Q: Which surface of the target, a cupin, does this nanobody cover?

A: It covers a patch of beta strands and a neighbouring helical stretch, where nonpolar side chains lie beside charged ones. All structures and binding outcomes here are computed predictions, not experimental measurements.

Q: The target sequence is: MKAGTGQAEVRSFGKPDEVREFPNGKLELLQVGGTVIGRATFKPGWRWSTSIQPLVGTKSCEAPHFQYHVAGRIHVVMDDGKEFDCGPGDVSLLPEGHDAWVIGDEPAVVVDFQGMADYAKNNL

The starting nanobody, our first parent sequence, is: QVQLVESGGGLVQAGGSLRLSCTASGRLFDDGADAWFRQAPGKEREFLATVFRKDGSTYYMDSVKGRFTISRDKGKNTVYLQMDSLKPEDTAVYYCTAYDPSYWGRFYWGQGTQVTVSS

Co-folded model of the target and the binder:
Amino acid sequence: MKAGTGQAEVRSFGKPDEVREFPNGKLELLQVGGTVIGRATFKPGWRWSTSIQPLVGTKSCEAPHFQYHVAGRIHVVMDDGKEFDCGPGDVSLLPEGHDAWVIGDEPAVVVDFQGMADYAKNNL
Amino acid sequence: QVQLVESGGGLVQAGGSLRLSCTASGRLFDDGADAWFRQAPGKEREFLATVFRKDGSTYYMDSVKGRFTISRDKGKNTVYLQMDSLKPEDTAVYYCTAYDPSYWGRFYWGQGTQVTVSS
């Protein structure tokens, strides 16, 4: 059945469809409107290149992200050297090829709208 | 889904050795990895070592390189951590994890096994 076709939906991360624990964080997944939306919580000290890279094996994170930043702060370094700080209220569009880490002693929380999987290719 | 069960923990004197095992009950992707982490009281979970399933290559954190060896038995779907020259600082709960690549990524975790190194 094609979800979201003419039907109103309300979903809550209080009742996620799935929870995945990753090193130093968690990802809560919701299916809504025919897409999957994630809420990721990163503990202080989380960094992609130290927490995730040892098991993924790529030079940098190859996952594109379209994210709303709910809480905490994250620093991003793109493969081309561009850098960004992201904090509460920010919306970020990250193409593939980056490292990122939590700034400070508070957890970071983001909502990731990965239904935009090809957005980096079209961002020109 | 996949369940991971660790075994082999226990009490050991400093300088001694232990071998941890982690067996997966389920299918894992060939292009993923298996790894060991540990968590000492009051600390965050710490990465130790990875073995990649496709080519068997390994990676170690400097703190355990030369003392710990990760290996995998493909036929038994089991990953091992051989821990030699143990120190009291190695006391922790040891967790195995299995990573499967996917659109969102998937990490499976065991429940952990206690390793206690006495002086």

Numbering runs sequentially along each chain, without an antibody scheme. Which direction does binding move with the nanobody substitutions Tyr99Met and Arg106Gln?

A: Sharply downward, by prediction. In the parent's CDR3, Tyr99 rests against target Leu55 and Val56, while Arg106 forms a salt bridge with target Glu18 and lies against the like-charged Arg20. The variant gives up a ring and a charge, but has no reliable pose to show which matters.

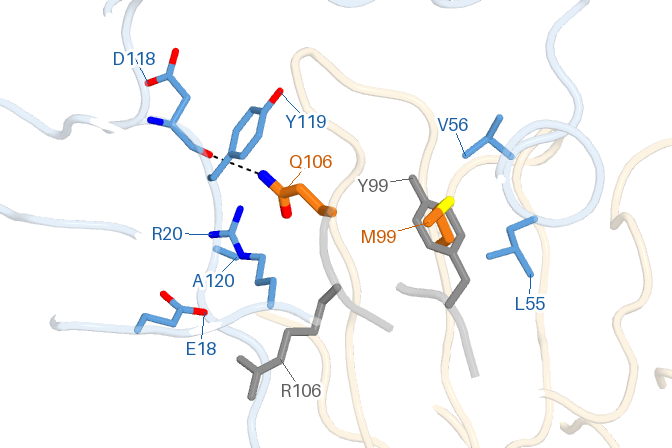
Tyr99Met and Arg106Gln, with old side chains gray, new ones orange, and target residues including Glu18, Arg20, Leu55 and Val56 blue. These views use one predicted model apiece and draw its polar contacts as dashes; the discussion ignores those that don't recur across predictions.

Q: Would ordering Tyr103Leu with Phe107Ile give me a better binder?

A: No, a much worse one is predicted, with no dependable pose. In CDR3, Tyr103 hydrogen-bonds to the backbone of target Gln114, and Phe107 sits against target Phe22, Pro23, Ile52 and Leu55. Both replacements are nonpolar, suggesting that hydrophobicity alone is not enough.

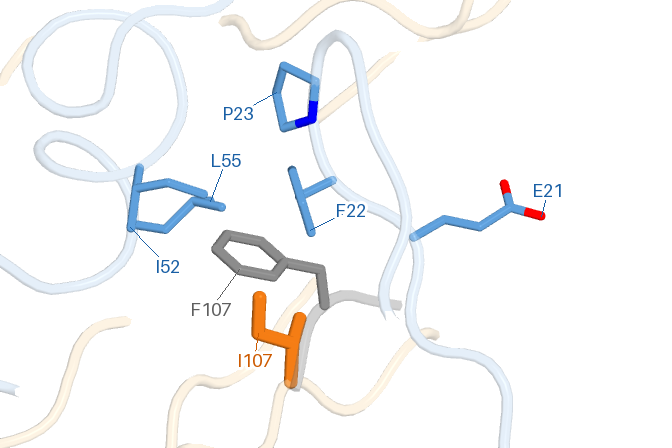
Phe107Ile with target Phe22, Pro23, Ile52 and Leu55.

Q: For the Gly105Pro and Arg106Tyr variant, indicate the direction of any change.

A: Downward: modelled binding deteriorates greatly. The parent's Gly105 backbone hydrogen-bonds to target Arg20. Proline restricts that part of CDR3, and tyrosine cannot reproduce the neighbouring salt bridge, but the variant's placement is too uncertain to blame either.

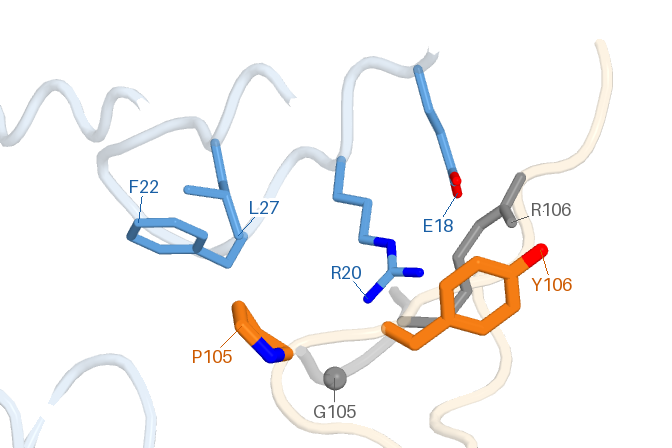
Gly105Pro and Arg106Tyr with target Glu18, Arg20, Phe22 and Leu27.

Q: Characterise the effect of Arg106Tyr with Phe107Tyr.

A: Very unfavourable: predicted binding suffers, and no convincing complex emerges. Besides removing the charge that pairs with target Glu18, this step adds a hydroxyl to a ring in nonpolar surroundings, where it may be costly to bury.

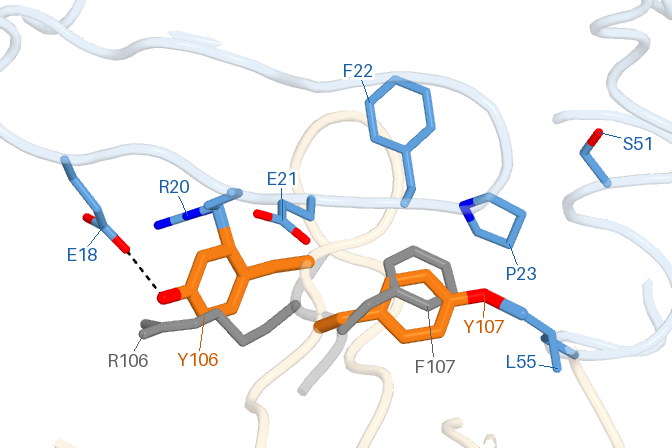
Arg106Tyr and Phe107Tyr with target Glu18, Arg20, Phe22, Pro23 and Leu55.

Q: Does Arg106Asp with Phe107His tend to improve or spoil binding?

A: It tends to spoil it badly in the prediction, leaving the pose unresolved. Aspartate would put a negative charge near target Glu18, and histidine offers a smaller, more polar ring to the patch around target Phe22. Either could contribute.

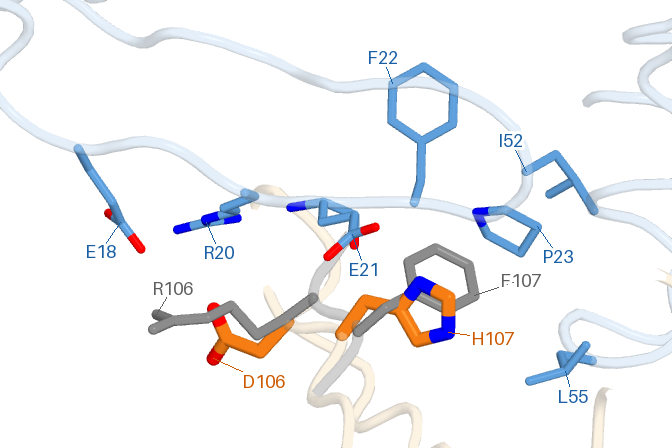
Arg106Asp and Phe107His laid onto the parent's pose, with target Glu18, Arg20, Phe22 and Leu55.

Q: Which way does binding move with Thr50Ser and Tyr103Trp?

A: Nowhere; predicted binding stays about flat. In CDR2, serine keeps Thr50's hydrogen bond to the backbone of target Pro54 but, lacking the methyl group, loses the packing there. Trp103 trades the bond to target Gln114 for one from its own backbone to target Arg20, while binder Trp104 loses contact with target Ile37 and Gln114. The parent sequence stays.

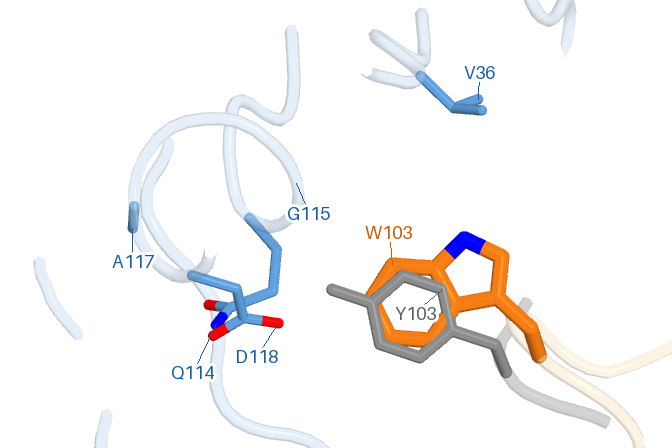
Tyr103Trp with target Val36, Gln114 and Gly115.

Q: Would Ala35Glu with Tyr103Ile give me a better binder than I have now?

A: No, a far worse one is expected, and it cannot be placed reliably. Ala35 in CDR1 touches target Leu55, so glutamate probably brings bulk and charge into a nonpolar spot. Isoleucine also lacks Tyr103's ring and hydrogen-bonding hydroxyl.

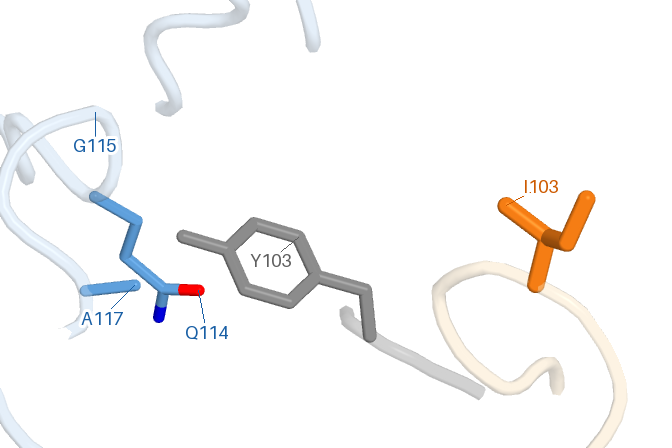
Tyr103Ile laid onto the parent's pose, with target Gln114, Gly115 and Ala117.

Q: For Phe52Leu with Phe107Leu, what is the direction of any change?

A: Downward: computed binding deteriorates severely. Phe52 in CDR2 lies against target Leu55 and Gly57, and Phe107 also meets that leucine. The smaller replacements may cover this surface less well than flat rings, though there is no trustworthy pose to confirm it.

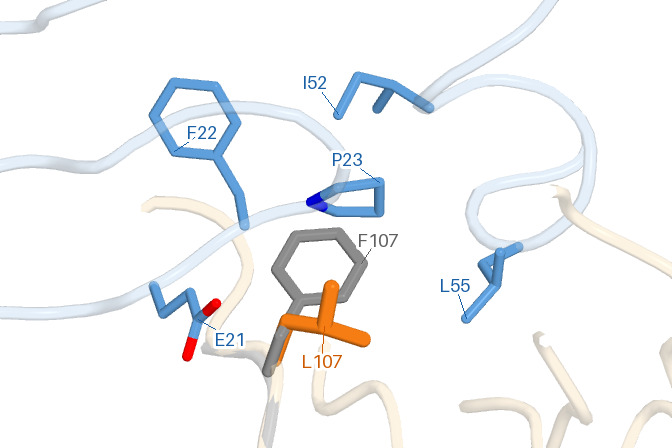
Phe107Leu laid onto the parent's pose, with target Phe22, Pro23, Ile52 and Leu55.

Q: Characterise the effect of Phe52Tyr with Gly105Pro.

A: Favourable: predicted binding improves, and both substitutions enter the parent sequence. Tyr52 keeps the contacts with target Leu55 and Gly57 and adds a hydrogen bond to the Pro54 backbone, presumably through its hydroxyl. Pro105 loses glycine's bond to target Arg20 and only grazes Arg20 and Leu27.

Elsewhere, binder Tyr103 gains contact with target Ala63 and hydrogen bonds to His65 and the Pro64 backbone, while binder Phe47 loses touch with target Leu55. Proline may steady the loop in a useful shape, but its share is unclear, especially as it fares poorly alongside Arg106Tyr.

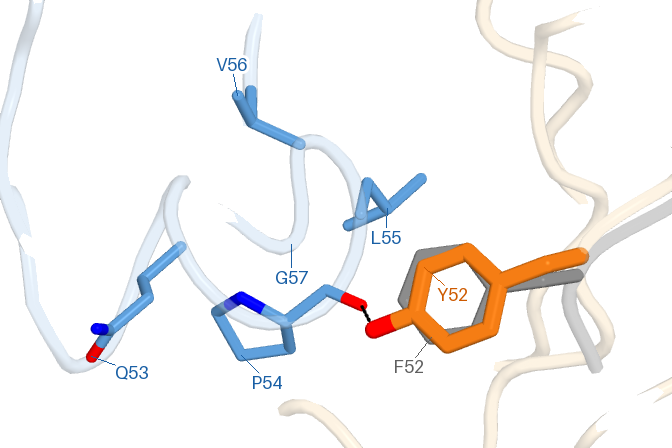
Phe52Tyr with target Pro54, Leu55 and Gly57.

Q: Does Ala33Ser with Arg106Ile tend to improve or spoil binding?

A: It tends to improve it greatly in the model, and both substitutions join the parent sequence. In CDR1, Ser33 replaces alanine's packing against target Leu55 with a hydrogen bond to that residue's backbone. Ile106 gives up the salt bridge to target Glu18 and merely brushes Arg20, but it also removes a positive charge from beside that arginine, which now hydrogen-bonds to the backbone of binder Pro105. Relieved repulsion and the new bonds plausibly outweigh the lost bridge, though neither substitution can be credited alone.

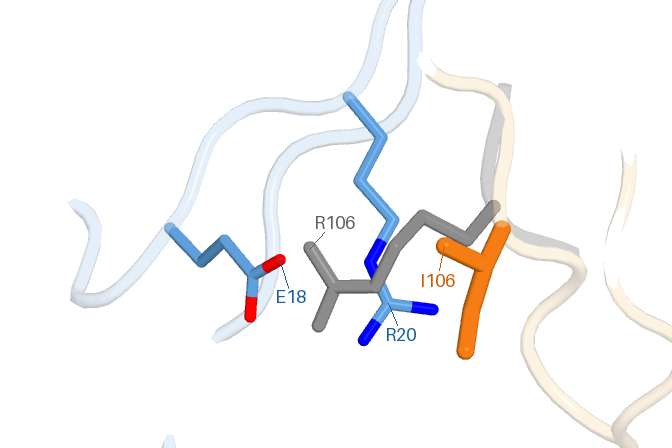
Arg106Ile with target Glu18 and Arg20.

Q: Which direction does binding move with Tyr52Arg and Tyr59Trp?

A: Steeply downward in the prediction, with no settled pose. Both CDR2 tyrosines engage target Pro54, Tyr52 by a hydrogen bond and Tyr59 by packing. A flexible, charged arginine and a bulkier tryptophan may fit this helical stretch poorly.

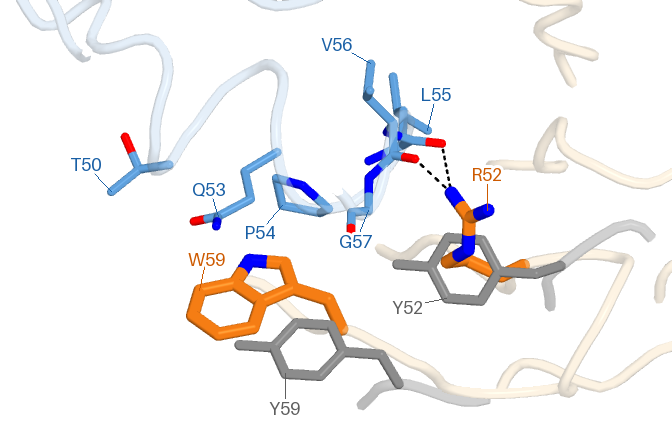
Tyr52Arg and Tyr59Trp with target Gln53, Pro54, Leu55 and Gly57.

Q: Would ordering Tyr59Ile with Tyr99Asn get me a better binder?

A: No, a much worse one, as computed. The parent's two rings cover target Pro54, Leu55 and Val56 between them. Isoleucine and the small, polar asparagine probably leave some of that surface uncovered, although the variant's own contacts are uncertain.

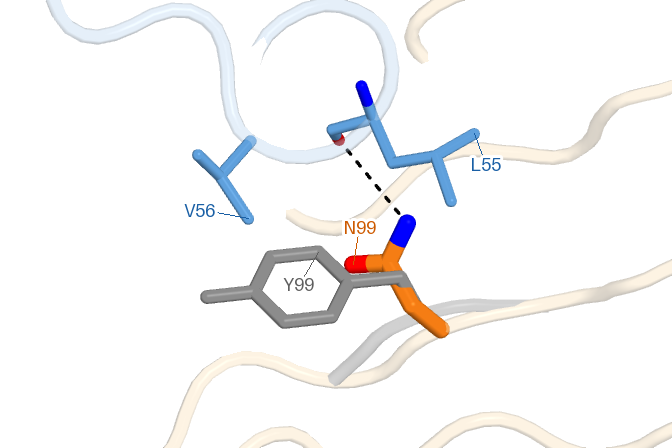
Tyr99Asn with target Leu55 and Val56.

Q: For Tyr103Pro with Trp104Phe, indicate the direction of any change.

A: Downward: predicted binding falls a long way, with no credible pose. In the current parent, Tyr103 lies against target Ala63, Asp112 and Gln114, hydrogen-bonding to Asp112 and the Pro64 backbone. Trp104 spans target Leu27, Leu29, Val36, Ile37, Gly38 and Asp112. Proline cannot supply tyrosine's side-chain bonds, and phenylalanine probably covers less of the strands.

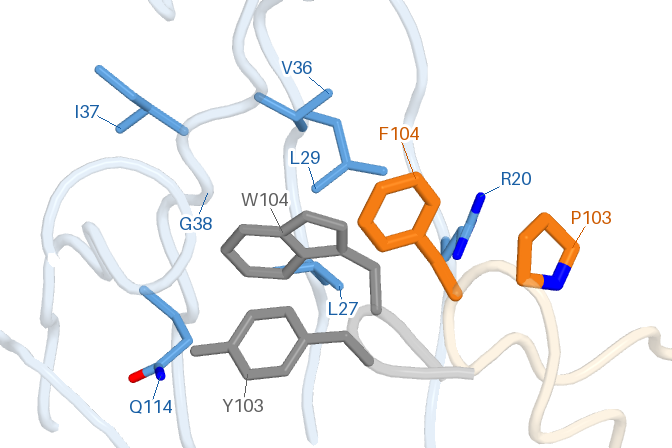
Tyr103Pro and Trp104Phe laid onto the parent's pose, with target Leu27, Leu29, Val36 and Gln114.

Q: How would you characterise Thr50Asn with Phe107Lys?

A: Strongly unfavourable: modelled binding suffers, and the arrangement is left in doubt. Lysine would bring a charge to target Phe22, Pro23 and Leu55, where the parent has a nonpolar ring. Asparagine may also miss threonine's combination of packing and hydrogen bonding at target Pro54.

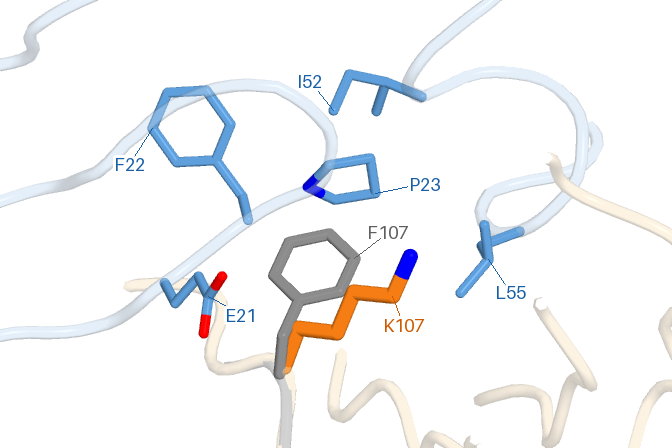
Phe107Lys laid onto the parent's pose, with target Phe22, Pro23 and Leu55.

Q: Does Tyr52Leu with Tyr103Asn tend to help or spoil binding?

A: It is predicted to spoil it severely, without yielding a clear pose. Leucine has no hydroxyl for the backbone of target Pro54. Asparagine can form hydrogen bonds, but may be too short to reach target Pro64 and Asp112.

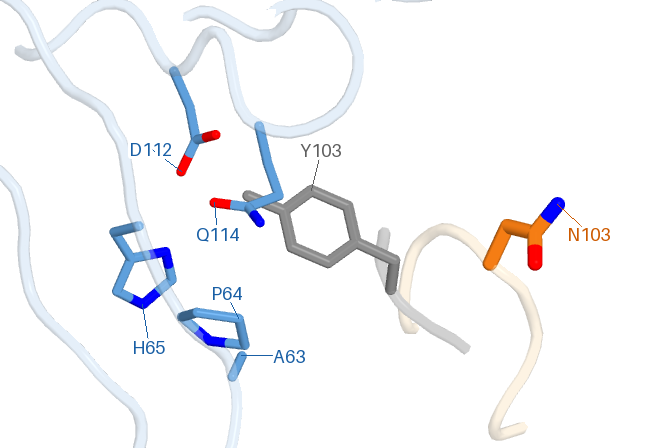
Tyr103Asn laid onto the parent's pose, with target Ala63, Pro64 and Asp112.

Q: Which way does binding go with Ile106Tyr and Phe107Trp?

A: Far downward, by prediction. Ile106 only skims target Arg20, while Phe107 already fits against target Phe22, Pro23 and Leu55. Enlarging both may crowd the interface, but no reliable structure is available to show it.

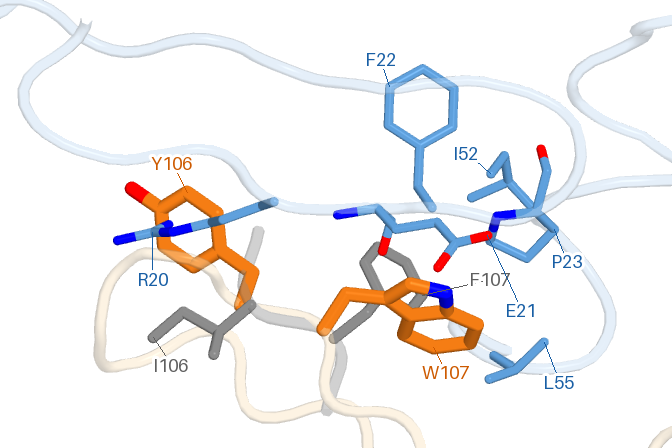
Ile106Tyr and Phe107Trp laid onto the parent's pose, with target Arg20, Phe22, Pro23 and Leu55.

Q: Would Tyr103Phe with Ile106Trp give me a better binder?

A: No, a far worse one is predicted. Phe103 touches target Gln114 and Gly115 but loses tyrosine's hydrogen bonds to Pro64 and Asp112 and its packing against Ala63 and Asp112. Trp106 settles against target Glu18 and Arg20, while binder Ala35 loses contact with target Leu55. The missing hydroxyl is a plausible cause, though the added bulk at 106 may matter too.

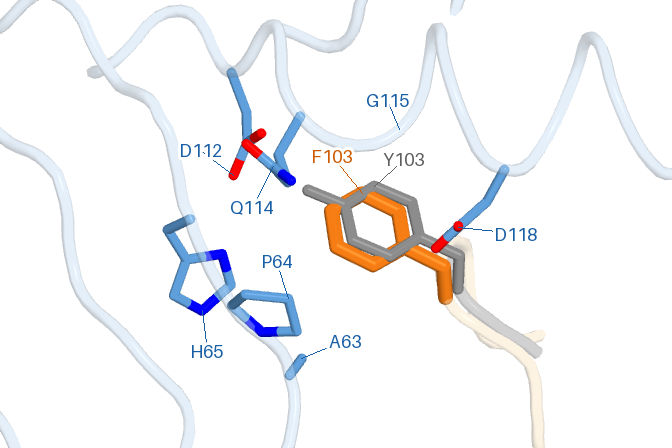
Tyr103Phe with target Ala63, Pro64, Asp112, Gln114 and Gly115.

Q: Characterise the effect of Tyr52Leu with Tyr103Gln.

A: Unfavourable: expected binding suffers heavily, and the pose is uncertain. Leucine again cannot make tyrosine's bond to target Pro54. Glutamine reaches further than asparagine, but probably cannot replace a ring lying against target Ala63, Asp112 and Gln114.

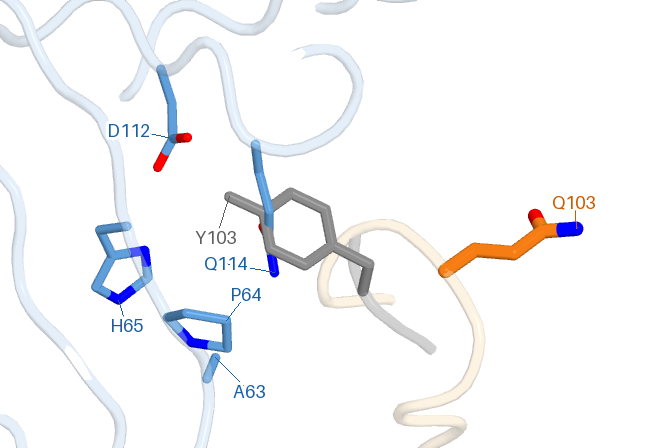
Tyr103Gln with target Ala63, Pro64, Asp112 and Gln114.

Q: Which design comes out best overall?

A: The one carrying Ala33Ser, Phe52Tyr, Gly105Pro and Arg106Ile. It is predicted to bind far better than the start, with a confidently modelled interface.

Its sequence is: QVQLVESGGGLVQAGGSLRLSCTASGRLFDDGSDAWFRQAPGKEREFLATVYRKDGSTYYMDSVKGRFTISRDKGKNTVYLQMDSLKPEDTAVYYCTAYDPSYWPIFYWGQGTQVTVSS

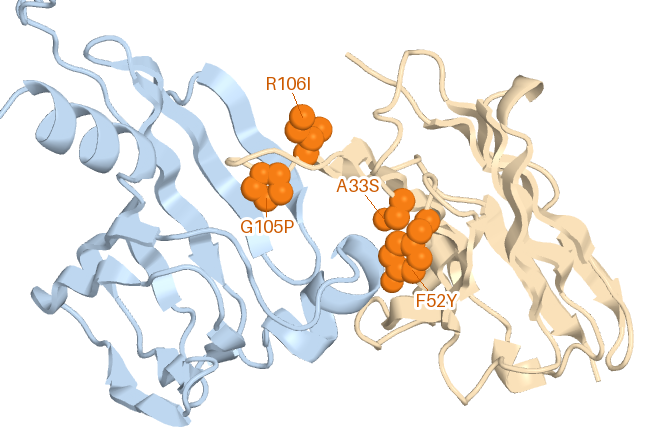
The whole final complex, with the target pale blue, the binder pale orange and side chains that differ from the start as orange spheres.

Q: What does this target want from a binder?

A: The predictions favour aromatic cover for its nonpolar surfaces: binder Trp104 on the strands, Phe107 against target Phe22, Pro23 and Leu55, and binder Tyr59 and Tyr99 along the helical stretch. The nanobody's framework adds Phe37, Phe47 and Trp109, plus a salt bridge from Arg45 to target Glu21, none of them varied here.

They also favour hydroxyl-bearing side chains within reach of the target's backbone, at binder Ser33, Thr50, Tyr52 and Tyr103, although Ser50 with Trp103 is about equivalent in the starting design. Beside target Arg20, the preferred combination is binder Pro105 with the uncharged, moderately sized Ile106.

The predictions disfavour variants that replace Phe107, remove the rings at binder positions 52, 59, 99 or 103, shrink Trp104, put a charge at 35 or place an aromatic at 106. Because every step pairs substitutions, these preferences are inferences from combinations.